# Fitting a minibinder to a HAD hydrolase family protein

A methionine sits on a strand of the target, offering a flexible, oily side chain near a stretch of helix. The target is a HAD hydrolase family protein from the Terrabacteria group, possibly just one domain of it, and the binder is an 86-residue miniprotein. All structures and outcomes here come from computation, not experiment.

Target sequence: MSQLKLHNPGRVALLATDVDGVLTDGGMYFGPHGQAMKRFDVKDGYGLKMLQRSGVPVAWITADDSAITRARAEALRIDVVRNGVAEKLEALIQVARQLDCGMDAVVYMGDDLNDLPVCGKVGSFVAVADAVEQVHRVADAVTSAPGGYGAVRQVCEAIIEHNRRFG

Starting binder: MVRARRRGDRVEFEVTPDELERILDGLGEFGGNVMIAAVEDDEDDDDSFIIVMPLAFFERLRRELRQPDSEVRLNGVTLRLADDDR

This is the structural model for those sequences.
């Protein structure tokens, strides 16, 4: 059972995540012909599906615009995807508005400096275990698993448990 | 049917977008990691993807799903590890 505690004052109504360094391990991998590859943990995918079935939509907000990321999102039927994003907080506010969701009902997962503007603007900002130190210092919670090694699964389970307390 | 190829301690296979969705959905219950690459063909609008997983993960799936030697079936997609070439 995850011991991750969320700080949202009520039900969580949206999970938003970065992709690289959160759903992936952030590594650069290349196949035999030089093609770029990303490494995912399949447990995260299952966690996202469980969360969606519990009634919580998922958004991905990422600077990445690769075919790999789009294909993974499509396979998981991610509710909202924002690719090629430079300003993560602005994009997140737009997504929350699109979903009629208050920012205090958002959980956001990040790992690096471009996630910092979101901190303090959502109900819970969750850092992955291997996030950069600056993100750790300001995060509301930290996963025990690194990005791409089940961190997203842990947060999905924590949201489901958190929401049980609010009926 | 998708032919998987062993390369040392990993297994590689090329899949369509639909096969990718089915495979990744089926893998979610088992845990483990995969690497995914997009394969783009300038003259072909049929995108495909390469999935790479550890051989140990493939073999664990085969055992847990009680599949015949060299096969793993996930959500209607059969992954068959290629026999040795002659």

Every mutation is in the binder, and each variant is built on and compared with the incumbent, the best design so far. The first incumbent is the starting binder, which the modelling cannot place reliably on the target.

## 1. G32R and A38F

Q: G32R with A38F would impair recognition of the target. True?

A: True, recognition is predicted to suffer. The mutations add bulk to a loop and to strand 3, but neither design docks convincingly, so contacts cannot explain the decline. Both are discarded.

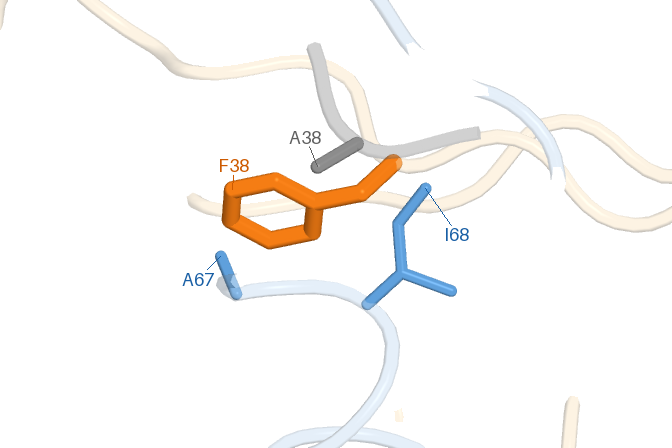
A38F near target A67 and I68, with the old side chain in gray, the new one in orange and target residues in blue. The close-ups each come from a single predicted structure, whose polar contacts are dashed; the text follows the consensus of the predictions, so the two can differ.

## 2. A37G and M53L

Q: Do A37G and M53L affect how the binder binds?

A: They seem to: predicted binding improves, and this variant becomes the incumbent. A credible docking arrangement now appears, in which G37 on strand 3 grazes target A36, M37 and I68. L53 on strand 4 makes no consistent contact. Losing a methyl group may let strand 3 approach the target, though L53 could also help through the fold.

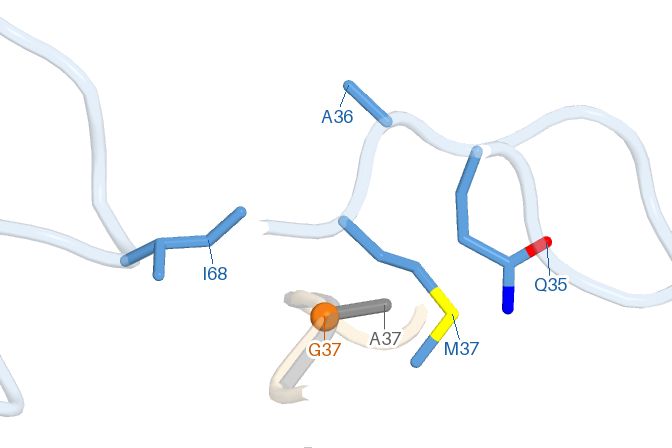
A37G beside target Q35, A36, M37 and I68.

## 3. L27I and A38P

Q: My budget covers only variants that improve binding. Does L27I with A38P qualify?

A: It doesn't; predicted binding is about flat, so the incumbent stays. On helix 1, I27 rests against target V42 as leucine did. P38 presses on target Q35 and I68, which alanine only brushed, and the backbones of binder P38 and V39 gain hydrogen bonds to target Q35. Binder I50 loses target M37, however, perhaps offsetting those gains.

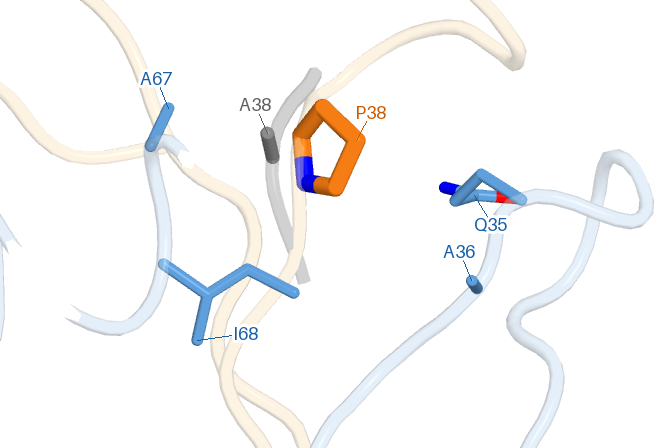
A38P with target Q35, A36, A67 and I68.

## 4. G37R and F49L

Q: If the incumbent acquired G37R and F49L, which way would binding move?

A: Sharply downward, by prediction, so neither is kept. Previously G37 lay close to the target and F49, on strand 4, leaned on target A71; now the binder has no reliable placement. Arginine probably cannot fit where glycine sat, which agrees with the uncertain docking of the alanine designs. Losing the aromatic ring at 49 may also contribute.

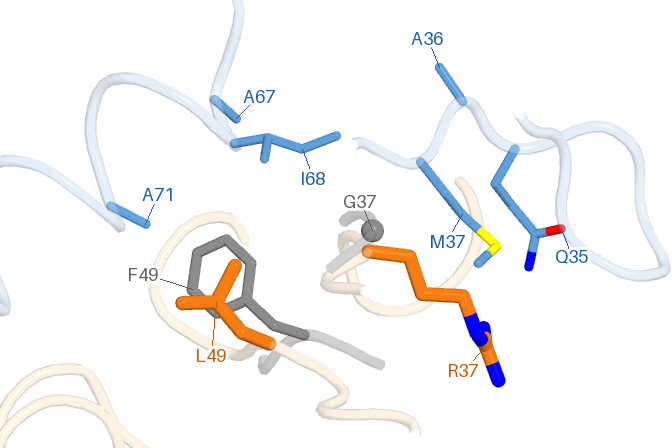
G37R and F49L with target Q35, A36, M37, A67, I68 and A71.

## 5. L24Y and F49Y

Q: What consequence do L24Y and F49Y have for binding?

A: Modelled binding becomes weaker, and the incumbent stands. L24 on helix 1 lay against target R72. Tyrosine keeps that contact, reaches target V42 and G45, and hydrogen-bonds to the backbone of target D41 and V42. Y49 still meets target A71, while binder E12 and I50 pick up target P32. These additions do not explain the decline, although burying a large polar ring at 24 could carry a cost.

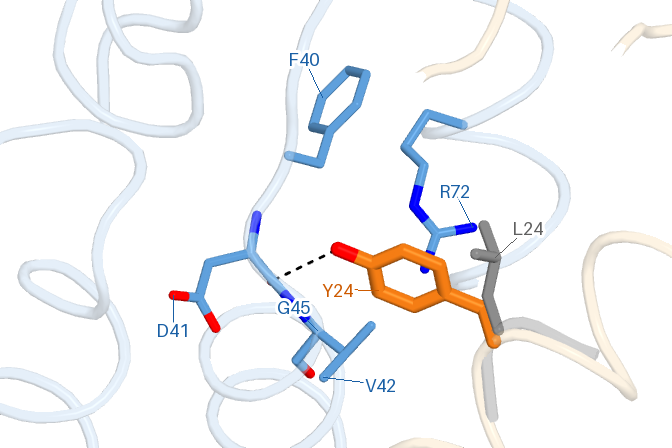
L24Y among target F40, D41, V42, G45 and R72.

## 6. M35L and S70G

Q: M35L with S70G would impair recognition. True?

A: Not true; predicted recognition holds about steady. Leucine on strand 3 keeps methionine's contacts with target Y29 and R39 and adds target M37, so either nonpolar side chain seems to suit this patch. Loop position 70 has no lasting contact in either form. The incumbent is unchanged.

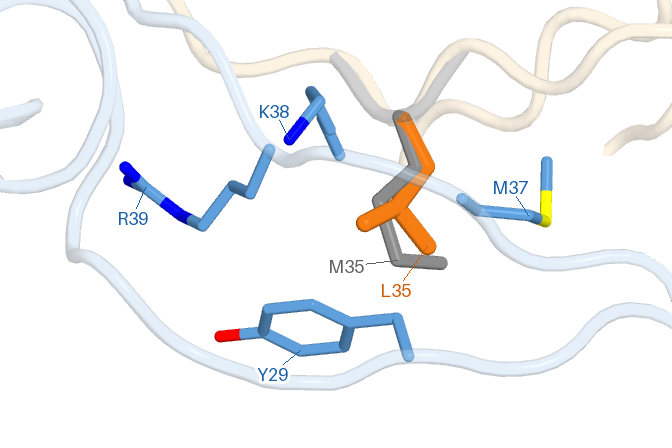
M35L facing target Y29, M37, K38 and R39.

## 7. L20M and E29P

Q: Tell me whether L20M and E29P affect binding.

A: They seem to: predicted binding improves greatly, and both are carried forward. On helix 1, M20 settles against target A71, which leucine only skimmed. E29 had no stable partner, whereas P29 lies against target Y46. Binder D25 also gains contact with target K49, and the backbone of binder G32 hydrogen-bonds to target D41.

Methionine's longer reach and proline's affinity for aromatic rings plausibly seat the helix better, but their shares cannot be separated.

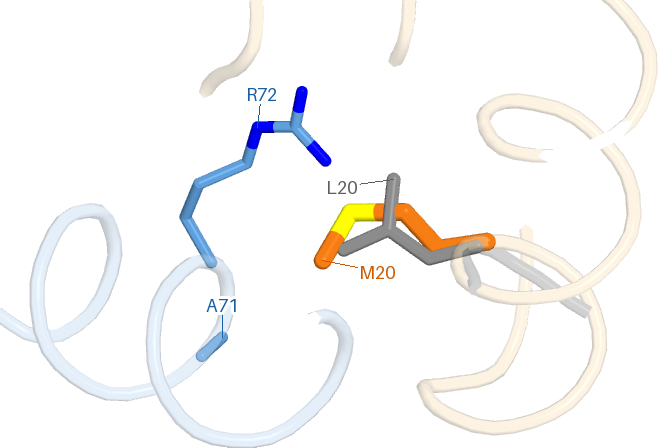
L20M next to target A71 and R72.

## 8. N33P and F49Y

Q: On a budget for improvements only, does N33P with F49Y qualify?

A: It qualifies; computed binding goes up, making this the incumbent. P33 keeps asparagine's contact with target R39, Y49 stays on target A71, and binder V34 newly nestles against target F40. Proline may steady the start of strand 3, though neither mutation is tested alone. Since F49Y appears in both this variant and variant 5, L24Y looks the likelier cause of that earlier decline.

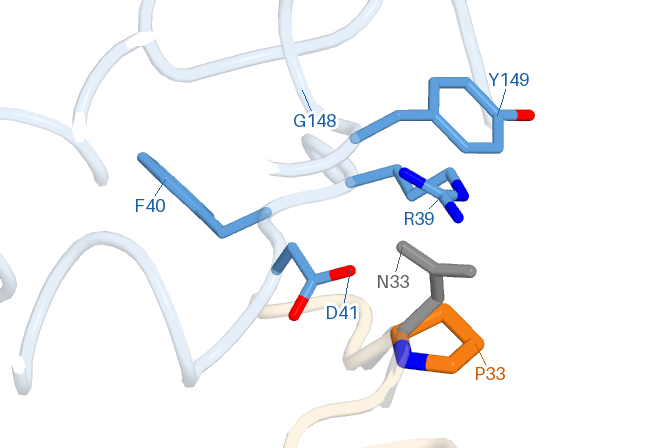
N33P near target R39, F40, D41, G148 and Y149.

## 9. D42P and I50L

Q: Suppose the incumbent acquires D42P and I50L. Where does binding go?

A: Probably nowhere; the prediction is about level, and neither is adopted. On strand 4, I50 touches target M37, and leucine extends this to target P32 and Q35 without evident benefit. Binder loop position 42 stays out of steady contact.

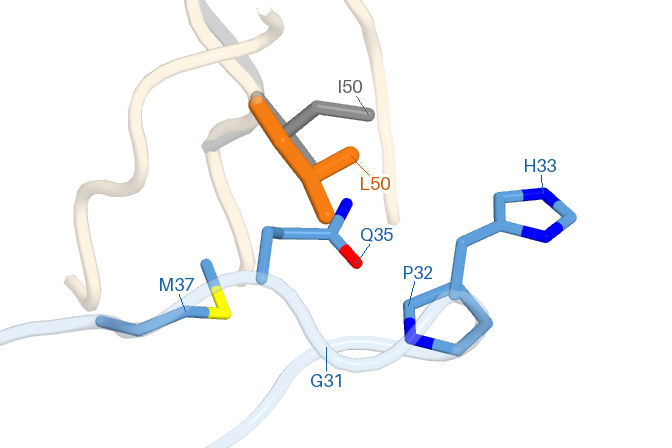
I50L with target G31, P32, H33, Q35 and M37.

## 10. M35L and I50L

Q: What do M35L and I50L together do to binding?

A: Very little in the model, so the incumbent remains. Its M35 already reaches target Y29, M37 and R39, and L35 matches that. L50 again adds target P32 and Q35. The surface around target M37 appears tolerant of these nonpolar exchanges.

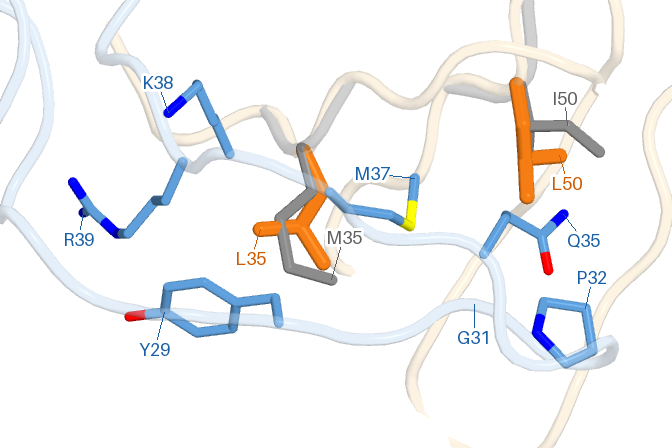
M35L and I50L around target Y29, P32, Q35, M37 and R39.

## 11. R10L and M35L

Q: R10L with M35L would impair recognition. True?

A: Not true; recognition is expected to stay much the same, and the incumbent holds. Position 10 on strand 2 engages the target with neither side chain, and L35 retains methionine's partners. Binder E12 loses target P32, suggesting that this contact matters little.

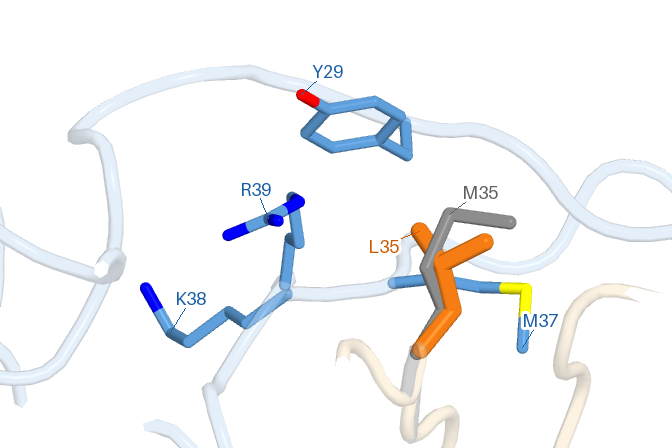
M35L against target Y29, M37, K38 and R39.

## 12. G31F and F57V

Q: Do G31F and F57V affect how the binder binds?

A: They seem to: predicted binding weakens severely, and both are dropped. G31, in a loop, lightly touches target D41, V42 and K43; phenylalanine brushes only the last two. On helix 2, V57 loses F57's faint contact with target V42. Binder P29 also leaves target Y46, and binder G32 loses its hydrogen bond to target D41.

Replacing glycine may distort the loop, while shrinking F57 may loosen the binder's core. Either could be responsible.

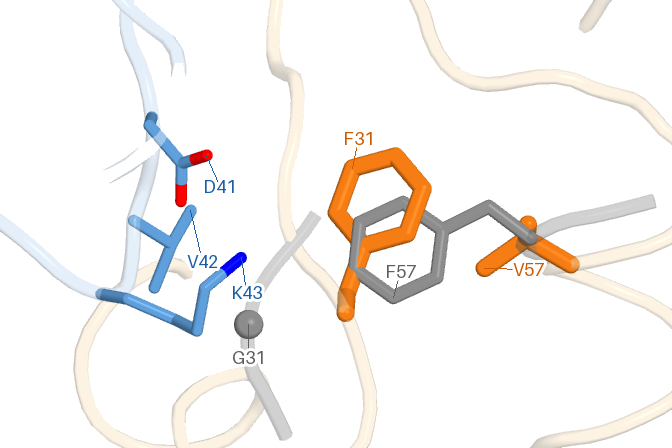
G31F and F57V with target D41, V42 and K43.

## 13. V2I and I50L

Q: If I can pay only for better binding, does V2I with I50L qualify?

A: It doesn't; computed binding is essentially flat. Position 2 on strand 1 has no regular target contact before or after, and L50's added reach to target P32 and Q35 again brings no clear return. The incumbent stays.

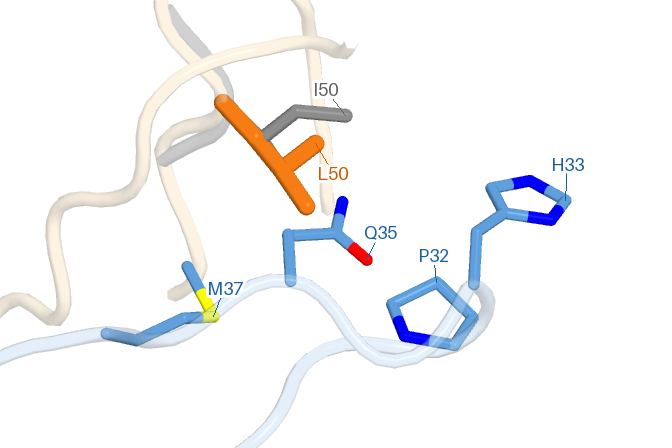
I50L beside target P32, H33, Q35 and M37.

## 14. M35L and D46E

Q: Were the incumbent to gain M35L and D46E, which way would binding move?

A: Hardly at all, by prediction, so neither is retained. L35 covers target Y29, M37 and R39 as methionine does. D46E lengthens an acidic loop residue that has no persistent target partner either way.

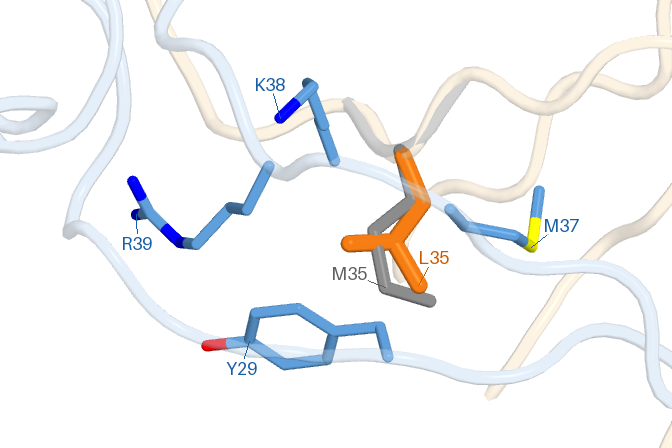
M35L alongside target Y29, M37, K38 and R39.

## 15. F58W and S70G

Q: What consequence do F58W and S70G have for binding?

A: None to speak of in the prediction, and the incumbent is kept. Neither position 58 on helix 2 nor loop position 70 holds a target contact before or after, which fits the outcome.

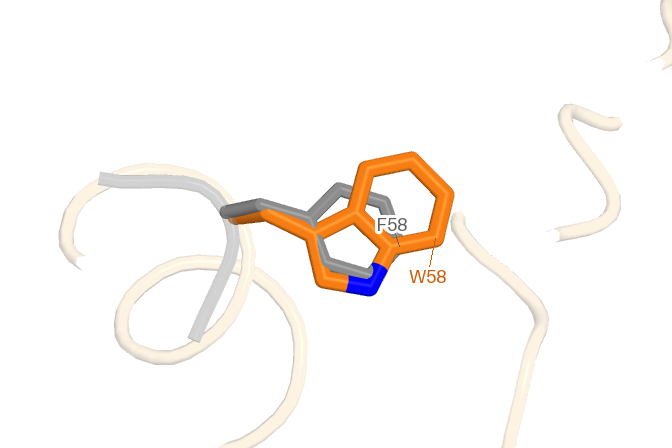
F58W, with no target residue close enough to be drawn.

## The resulting design

The best design is variant 8, carrying L20M, E29P, N33P, A37G, F49Y and M53L. Its interface is modelled with confidence, and its predicted binding is far better than the starting binder's.

Final binder: MVRARRRGDRVEFEVTPDEMERILDGLGPFGGPVMIGAVEDDEDDDDSYIIVLPLAFFERLRRELRQPDSEVRLNGVTLRLADDDR

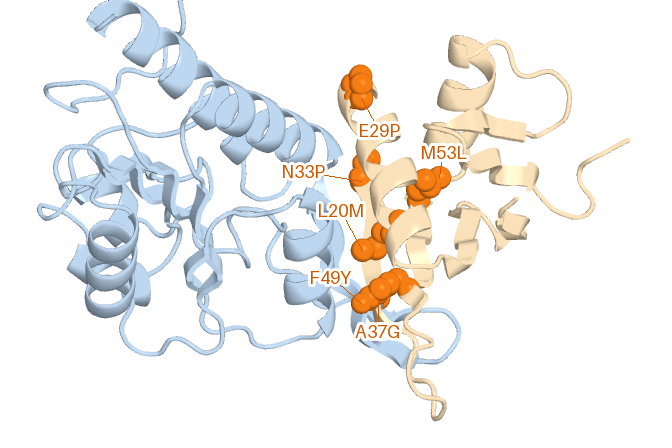
The whole final complex, with the target in pale blue, the binder in pale orange and side chains that differ from the start as orange spheres.

## What this target wants from a binder

The predictions favor a binder strand paired with the target's strand. The backbones of binder I36, V34 and G32 hydrogen-bond to those of target K38, F40 and V42, respectively. Nonpolar side chains cover this junction: binder V34 and I36 meet target F40, P33 meets target R39, and M35, I50 and V52 surround target M37. Leucine serves about equally well at binder positions 35 and 50.

They also favor a largely nonpolar helix face, with binder M20 on target A71, L24 on target R72, L27 on target V42 and P29 on target Y46. An aromatic residue at binder position 49 joins in at target A71. Acidic binder residues E21 and D25 form salt bridges with target R77 and K49, although neither is varied here.

The paired results argue for keeping glycine at binder positions 31, 32 and 37, and for caution over tyrosine at 24 or smaller side chains at 49 and 57. Extra contacts alone are a poor guide, since several variants add them with no predicted gain.